Q: The target is a 3-hydroxyacyl-ACP dehydratase from Desulfovibrionaceae, and the starting design is a 64-residue minibinder.

Target: MISLETAVRAAGSPLHLTENGFEKTFVFPPDFVGFDGHFPGAPILPAVVQLMAGAQAAAEALSQLRAGHYTVSGVMRAKFLKPVEPDEQLVVTGTLTEDGAAPYAVVRILSGEDAVSHFRVTFSEVKP

Starting design: QEFEVDVSYSEVLEIAKILEKNPGDYEAFIKSLKEAFKEKNIDKKTYRDAALLVFVYYERFRKR

Predicted starting complex, target first:
Amino acid sequence: MISLETAVRAAGSPLHLTENGFEKTFVFPPDFVGFDGHFPGAPILPAVVQLMAGAQAAAEALSQLRAGHYTVSGVMRAKFLKPVEPDEQLVVTGTLTEDGAAPYAVVRILSGEDAVSHFRVTFSEVKP
Amino acid sequence: QEFEVDVSYSEVLEIAKILEKNPGDYEAFIKSLKEAFKEKNIDKKTYRDAALLVFVYYERFRKR
């Protein structure tokens, strides 16, 4: 069985850089490991999986747009607005915000026109 | 009235690993989460926020 992190990465489409940010889509099929036991008879994507999808997309975008090496350090102000069922097409969209000190990404996850979750992804610079 | 969660990414990854080890067993997951965070001396709020990352919709979507 592959890890959740690897399974989430495999569920993502290629990243698209947009004029104002980035976009990546994810689809989690009914047999995705993250639905195991969550919940019997009513599969709902765990919030932690949504955070991993957003963090992976944001980190990929940052690596293409900034010199230097960064790791994801955390997630802030995460809110979960609507449950996600299997086979929903999720659009992870975000912008990279630079306040001079350290970058962060403002991320939204959408299913159709519905906002599913939103949060901020923070980064730490890794020295060589 | 929705909750806001702040969490380190190392905690996100640890929660994911605990979930992988305890599929389909809510009580085992809660026990494992408590043990992992107790060893790291993590405060009560952070612990509550970690649990919410798995069970935020539990009461709404637990079926009849």

How does the binder sit?

A: Every structure and binding effect here is computed, not measured. A short binder strand pairs with the target's backbone around Val75 to Ala78. The binder's first helix lies against target Leu4, Val48 and Met52, while its residues 53 to 61 reach target His38, Phe39, Ile44 and Phe80. Each step mutates the parent sequence, meaning the best binder so far.

Q: What does the first step, Val7Ile + Tyr9Leu + Phe61Leu + Lys63Tyr, do?

A: Val7 pairs with the backbone of target Val75, Tyr9 rests on target Ala55, Val72 and Ser73, Phe61 covers target Ile44 and Pro83, and Lys63 has no regular partner. The variant ranks lower and is dropped. Backbone bonds survive, but Leu9 packs only against Val72 and Leu61 only against Ile44. Losing two broad aromatic rings may be the cost.

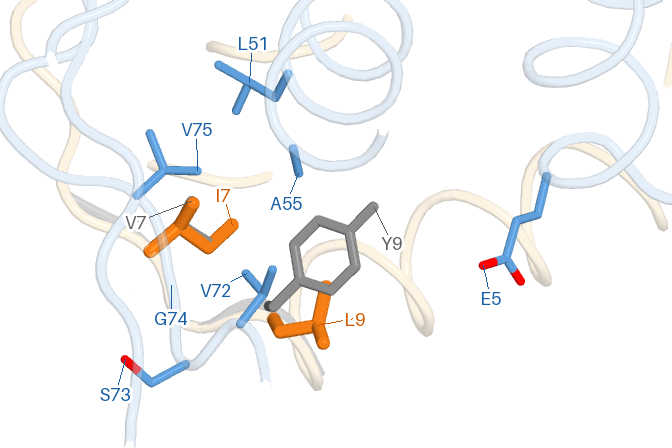
Tyr9Leu and Val7Ile near target Ala55, Val72, Ser73 and Val75, with old side chains gray, new ones orange and target residues blue. Dashes in these pictures mark polar contacts in a single prediction; the description keeps to bonds found in a majority of the models.

Q: And Leu19Tyr + Val54Ala + Tyr57Thr + Tyr58Ala?

A: Leu19 touches target Leu4 and Pro46, Val54 has a backbone hydrogen bond to target His38, Tyr57 spans target Ile44, Phe80, Lys82 and Pro83, and Tyr58 meets target Phe39. The set is predicted to be neutral, so the parent stays. Ala54 and Thr57 only graze the target, but Ala58 still reaches Phe39, and Tyr19 hydrogen-bonds to the backbone of target Gly34 and Asp36. Gains and losses may cancel.

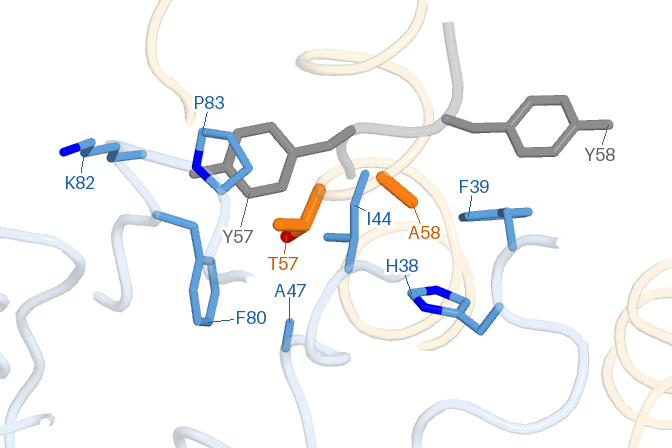
Tyr57Thr and Tyr58Ala with target Phe39, Ile44, Phe80 and Pro83.

Q: What about Asp6Thr + Val7Ile in the strand?

A: Asp6 and Val7 hydrogen-bond to the backbone of target Arg77 and Val75, respectively. The modelled interface improves, and both mutations are carried forward. The bonds persist, and Thr6 adds packing against target Met76. Threonine's branched side chain suits a strand and offers a methyl group to the methionine, though Ile7 may also contribute.

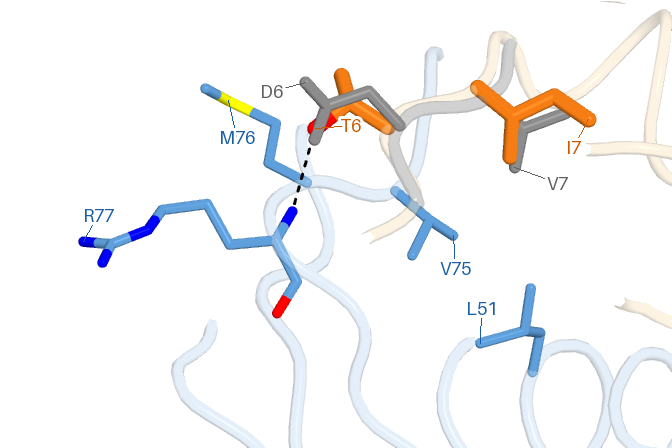
Asp6Thr and Val7Ile beside target Val75, Met76 and Arg77.

Q: How does Ile15Asp fare?

A: Ile15, in the first helix, rests on target Val48. The mutation is expected to hurt badly and is rejected. No reliable binding arrangement emerges, probably because a carboxylate against a hydrophobic surface gives up water without finding a polar partner.

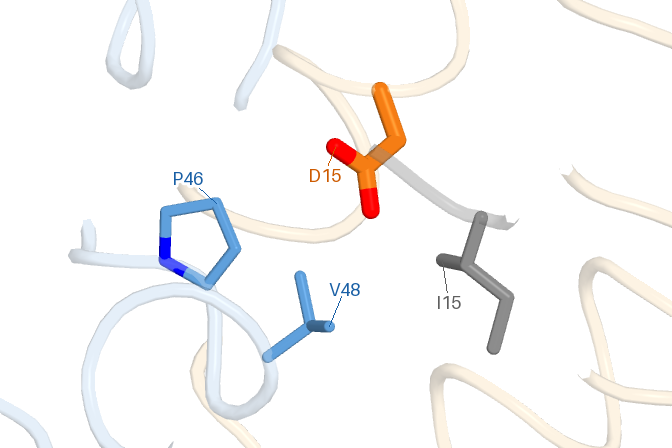
Ile15Asp overlaid on the parent's pose, near target Pro46 and Val48.

Q: Next is Leu19Phe + Glu20Gln + Pro23Ala + Lys63Tyr.

A: In this parent, Leu19 touches target Pro46, Glu20 lies on target Ser3 and Leu4 and bonds to the latter's backbone, and Pro23 and Lys63 lack lasting contacts. The combination is predicted to be beneficial and becomes the parent sequence. Phe19 spreads across target Gly34, His38 and Pro46, Gln20 adds target Met1 and a bond to the Ile2 backbone, and Ala23 meets target Asp36. Tyr63 stays unengaged. A wider ring and an amide that both donates and accepts hydrogen bonds plausibly suit these loops, but neither is tested alone.

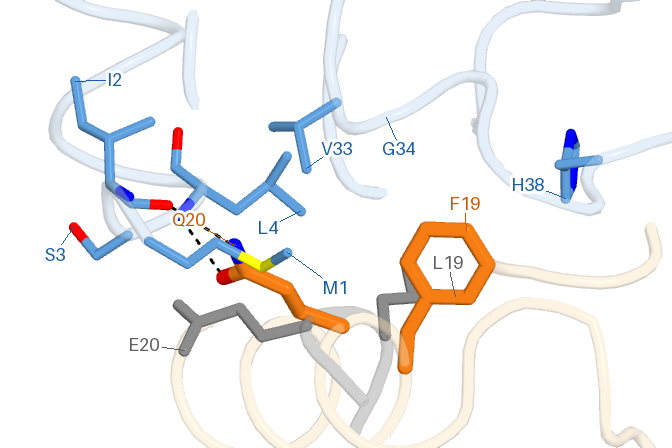
Glu20Gln and Leu19Phe with target Met1, Ile2, Leu4, Gly34 and His38.

Q: What happens with Ala28Gly + Val56Gln + Tyr57Ser?

A: Ala28 is off the interface, and Val56 only brushes target Phe39 and Ala47. Tyr57 packs against target Ile44, Lys82 and Pro83, with bonds to the Phe80 and Lys82 backbone. This variant ranks higher, and all three are kept. Gly28 and Ser57 have no steady partners, but Gln56 hydrogen-bonds to target His38 and the backbone of Leu45 and Ala47, and binder Arg60 now meets target Phe39. The glutamine's network seems to outweigh the lost tyrosine contacts.

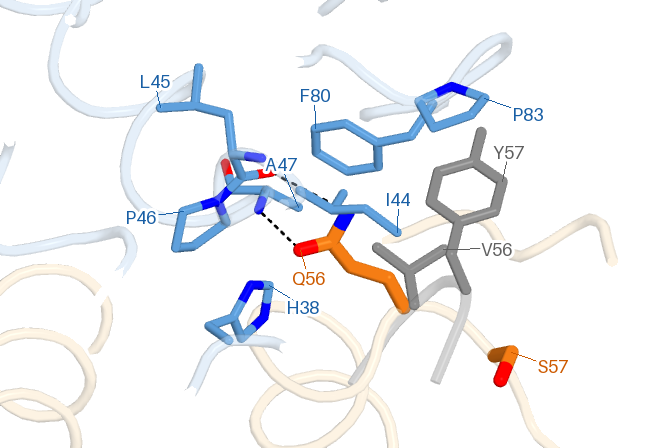
Val56Gln and Tyr57Ser near target His38, Leu45, Ala47 and Pro83.

Q: And Val12Met + Gln56Arg + Arg60Glu?

A: Val12 touches target Leu51, Gln56 holds that network, and Arg60 lies on target Phe39. The modelled interface deteriorates sharply, leaving the parent in place. Met12 adds target Val48 and Met52, but Arg56 merely packs against target Ile44, and Glu60 leaves Phe39. Arginine may be too long to replace the amide, and glutamate is a poor partner for an aromatic face.

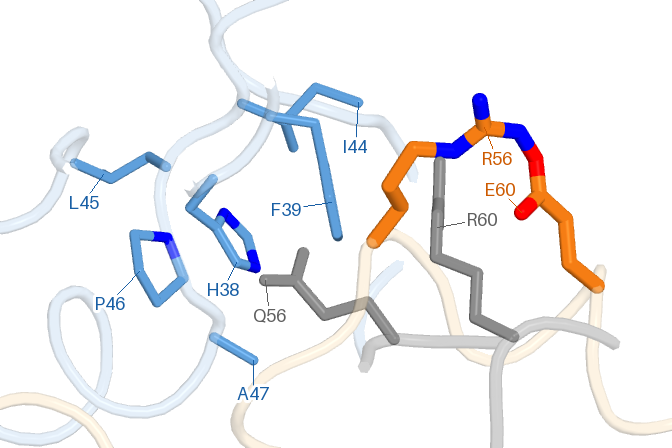
Gln56Arg and Arg60Glu with target His38, Phe39, Ile44 and Ala47.

Q: What does Ile15Val do?

A: Ile15 still sits against target Val48. Shortening it is expected to help, and Val15 joins the parent sequence. It keeps the same partner, so the contacts do not explain the gain. Taken with the aspartate result, it suggests a preference for a compact hydrophobic group.

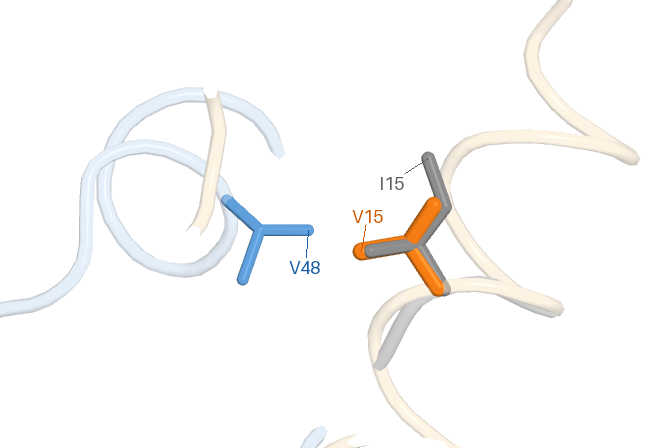
Ile15Val beside target Val48.

Q: How about Glu2Gly + Ala16Ser + Tyr26His + Arg60Met?

A: Glu2 has no regular partner, and Ala16 nestles against target Leu4 and Met52. Tyr26 bonds to the backbone of target Gly37 and, like Arg60, touches target Phe39. The variant ranks much lower and is discarded. His26 loses Gly37, Met60 loses Phe39, and binder Gln56 no longer bonds to target His38. Ser16 keeps its neighbors but puts a hydroxyl among hydrophobic groups. Any of these could contribute.

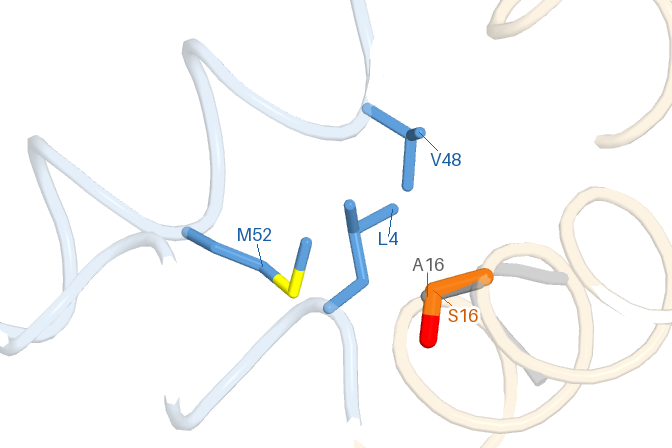
Ala16Ser with target Leu4, Val48 and Met52.

Q: And Ser8Leu?

A: Ser8, in the strand, skims target Ser73 and Gly74. The change is predicted to be neutral and is not adopted. Leu8 makes equally faint contact, so the added bulk apparently finds nothing to fill.

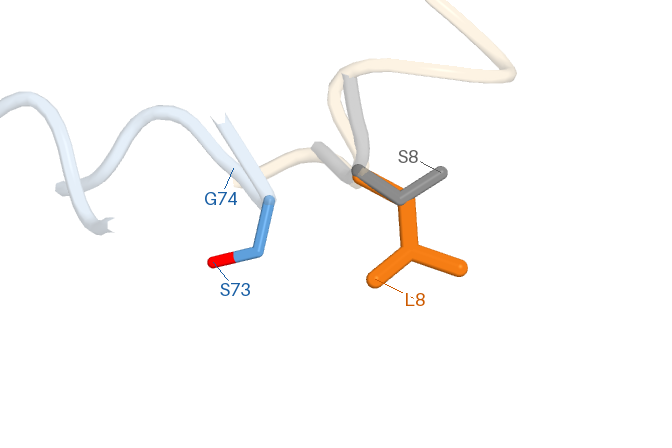
Ser8Leu next to target Ser73 and Gly74.

Q: What comes of Ser8Pro + Ala23Met + Leu53Ile + Arg60Tyr?

A: Ser8 skims the same pair, Ala23 meets target Asp36, and Arg60 meets target Phe39. Leu53 packs against target Val48, Leu51 and Phe80, with backbone bonds to Ala47 and Val48. The set is predicted to be strongly deleterious, so the parent stands. Met23 gains target Val33 and Gly34, but Ile53 loses Phe80 and Tyr60 loses Phe39. Isoleucine's earlier branch may shorten its reach, and proline could strain the strand.

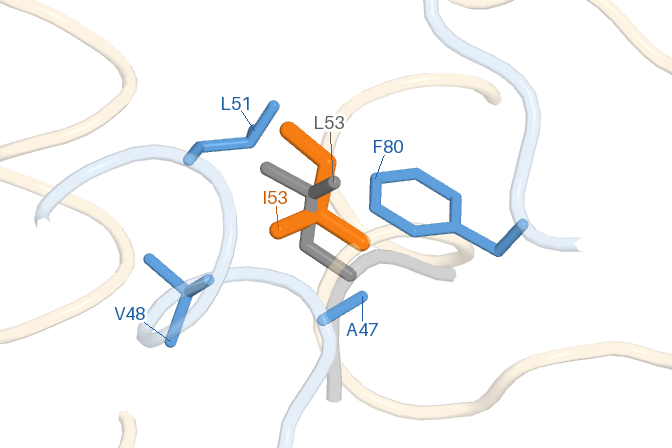
Leu53Ile among target Ala47, Val48, Leu51 and Phe80.

Q: What about Val12Met alone?

A: Val12 rests on target Leu51. The modelled interface is about as good as before, and valine stays. Met12 adds target Met52 while binder Val15 loses target Val48, possibly an even trade.

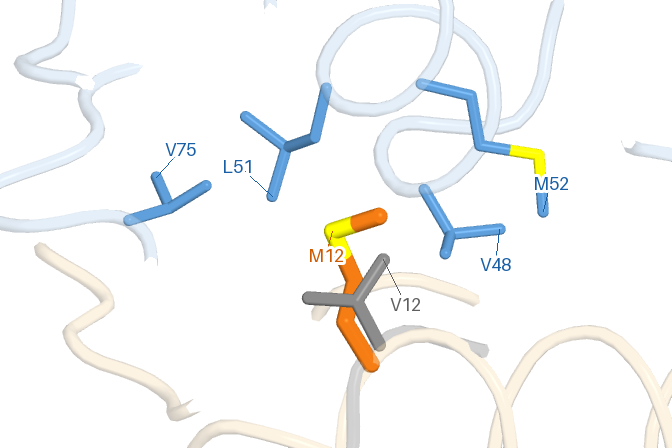
Val12Met near target Val48, Leu51 and Met52.

Q: And Val12Met + Arg64Gln?

A: Val12 touches target Leu51, while the terminal Arg64 has no steady partner. The pair ranks level with the parent and is not kept. Met12 makes the same trade, and Gln64 remains unengaged.

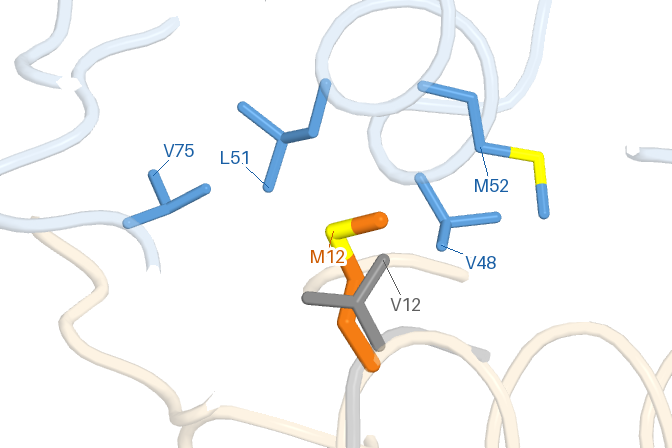
Val12Met with target Leu51, Met52 and Val75.

Q: How does Tyr9Leu + Val12Met + Leu52Ile turn out?

A: Tyr9 covers target Ala55, Val72 and Ser73, Val12 touches target Leu51, and binder Leu52 has no lasting contact. Together they are expected to hurt considerably and are dropped. Leu9 again loses Ala55, Ile52 just grazes target Ala47, and binder Phe3, Val15 and Ala16 each lose a partner. Since Val12Met alone is neutral, suspicion falls on the other two, particularly as both variants carrying Tyr9Leu rank lower.

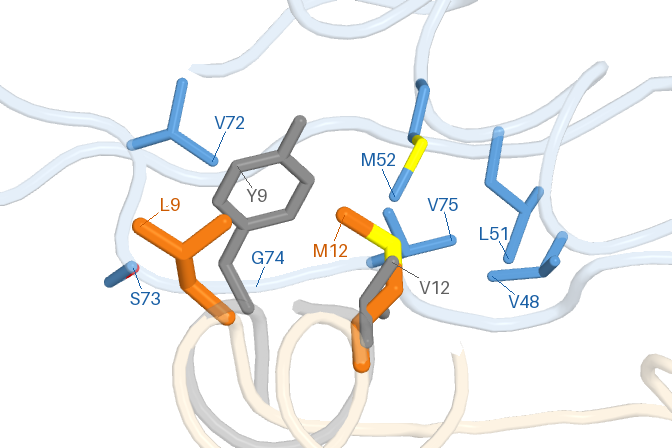
Tyr9Leu and Val12Met near target Leu51, Val72 and Ser73.

Q: Next, Thr6Asn + Leu13Phe + Phe19Val + Tyr26His?

A: Thr6 engages target Met76 and Arg77, and Leu13 brushes target Glu5 and Met52. Phe19 covers target Leu4, Gly34, His38 and Pro46, and Tyr26 meets target Gly37 and Phe39. The variant ranks far lower and is rejected. Its placement is too uncertain to read contacts from, though shrinking two aromatic side chains at once is a plausible cause.

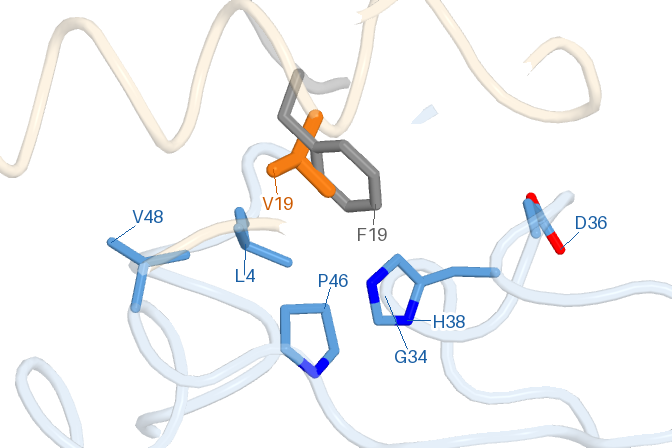
Phe19Val with target Leu4, Gly34, His38 and Pro46.

Q: And Glu4Arg + Ala16Arg + Val54Tyr + Phe55Asp?

A: Glu4 forms a salt bridge with target Lys79 and touches target Arg77. Ala16 sits against target Leu4 and Met52, Val54's backbone bonds to target His38, and Phe55 grazes target Phe39. These are predicted to be highly deleterious, and none is kept. No dependable pose is found. Arg4 may repel its positive neighbors, and Arg16 may crowd a hydrophobic spot.

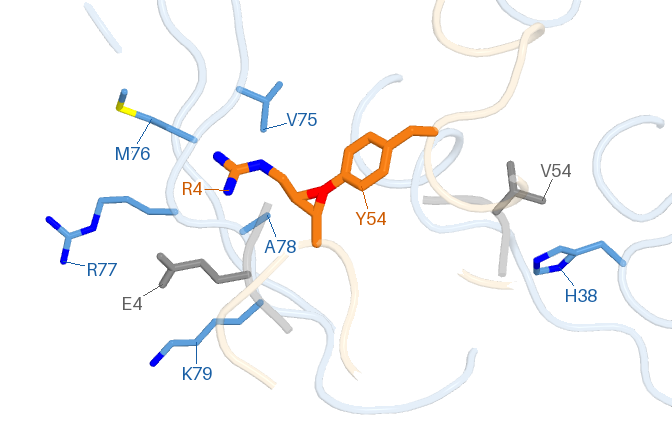
Glu4Arg and Val54Tyr near target His38, Arg77 and Lys79.

Q: What does Arg64Gln do by itself?

A: Arg64 makes no regular contact with the target. Replacing it is expected to make little difference, and the parent stays. Gln64 is equally detached, which probably explains why.

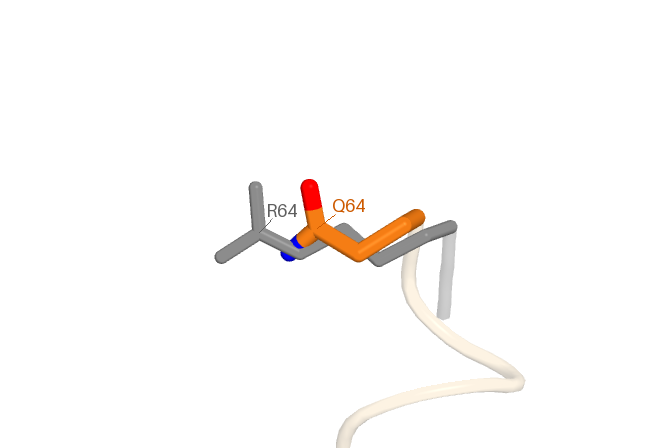
Arg64Gln, with no target residue close enough to draw.

Q: What about Val5Phe + Phe19Val + Ala23Lys + Gly24Tyr?

A: Val5 pairs with the backbone of target Arg77 and Ala78, and Phe19 covers target Leu4, Gly34, His38 and Pro46. Ala23 touches target Asp36, and Gly24 skims Asp36 and Gly37. The modelled interface deteriorates greatly, so the parent is retained. Phe5 gains target Phe80, Lys23 forms a salt bridge with Asp36, and Tyr24 reaches His38. However, Val19 loses its contacts, and binder Thr6 and Tyr26 lose hydrogen bonds. The additions apparently cannot compensate.

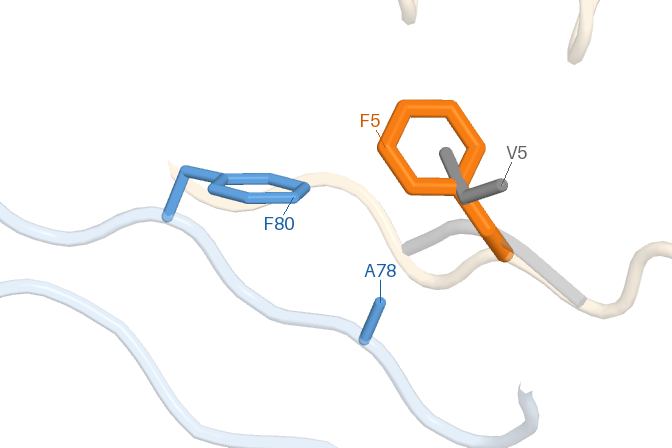
Val5Phe beside target Ala78 and Phe80.

Q: Which design is best overall?

A: It carries Asp6Thr + Val7Ile + Ile15Val + Leu19Phe + Glu20Gln + Pro23Ala + Ala28Gly + Val56Gln + Tyr57Ser + Lys63Tyr. It ranks far higher than the start, with a confidently modelled interface.

Final design: QEFEVTISYSEVLEVAKIFQKNAGDYEGFIKSLKEAFKEKNIDKKTYRDAALLVFQSYERFRYR

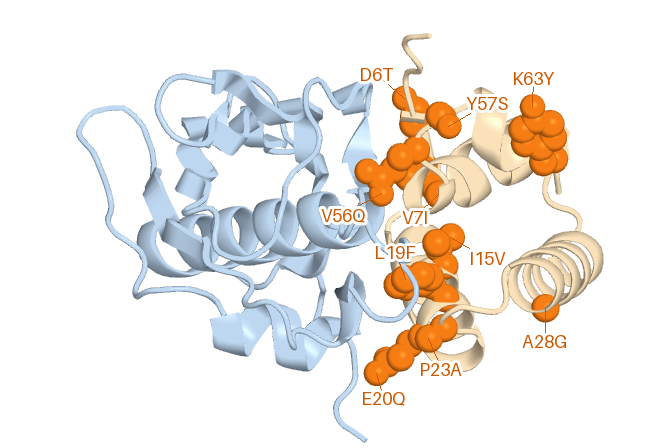
The whole final complex, with the target pale blue, the binder pale orange and side chains that differ from the start as orange spheres.

Q: What does this target want from a binder?

A: The predictions favor a strand paired with target Val75 to Ala78, with binder Thr6 against Met76 and an acid at position 4 facing Lys79. The hydrophobic patch of target Leu4, Val48, Leu51 and Met52 suits compact nonpolar side chains at binder positions 12, 15 and 16, plus leucine at 53. Aromatic rings at binder positions 9, 19 and 26 cover flatter surfaces and loops, glutamines at 20 and 56 satisfy exposed target backbone, and Arg60 rests on target Phe39.

The clearest thing to avoid is aspartate at position 15. Shrinking those rings, reversing the charge at 4 and replacing Gln56 or Arg60 also look risky, though that evidence comes from combined mutations. Leucine at 8, methionine at 12 and glutamine at 64 offer no predicted gain.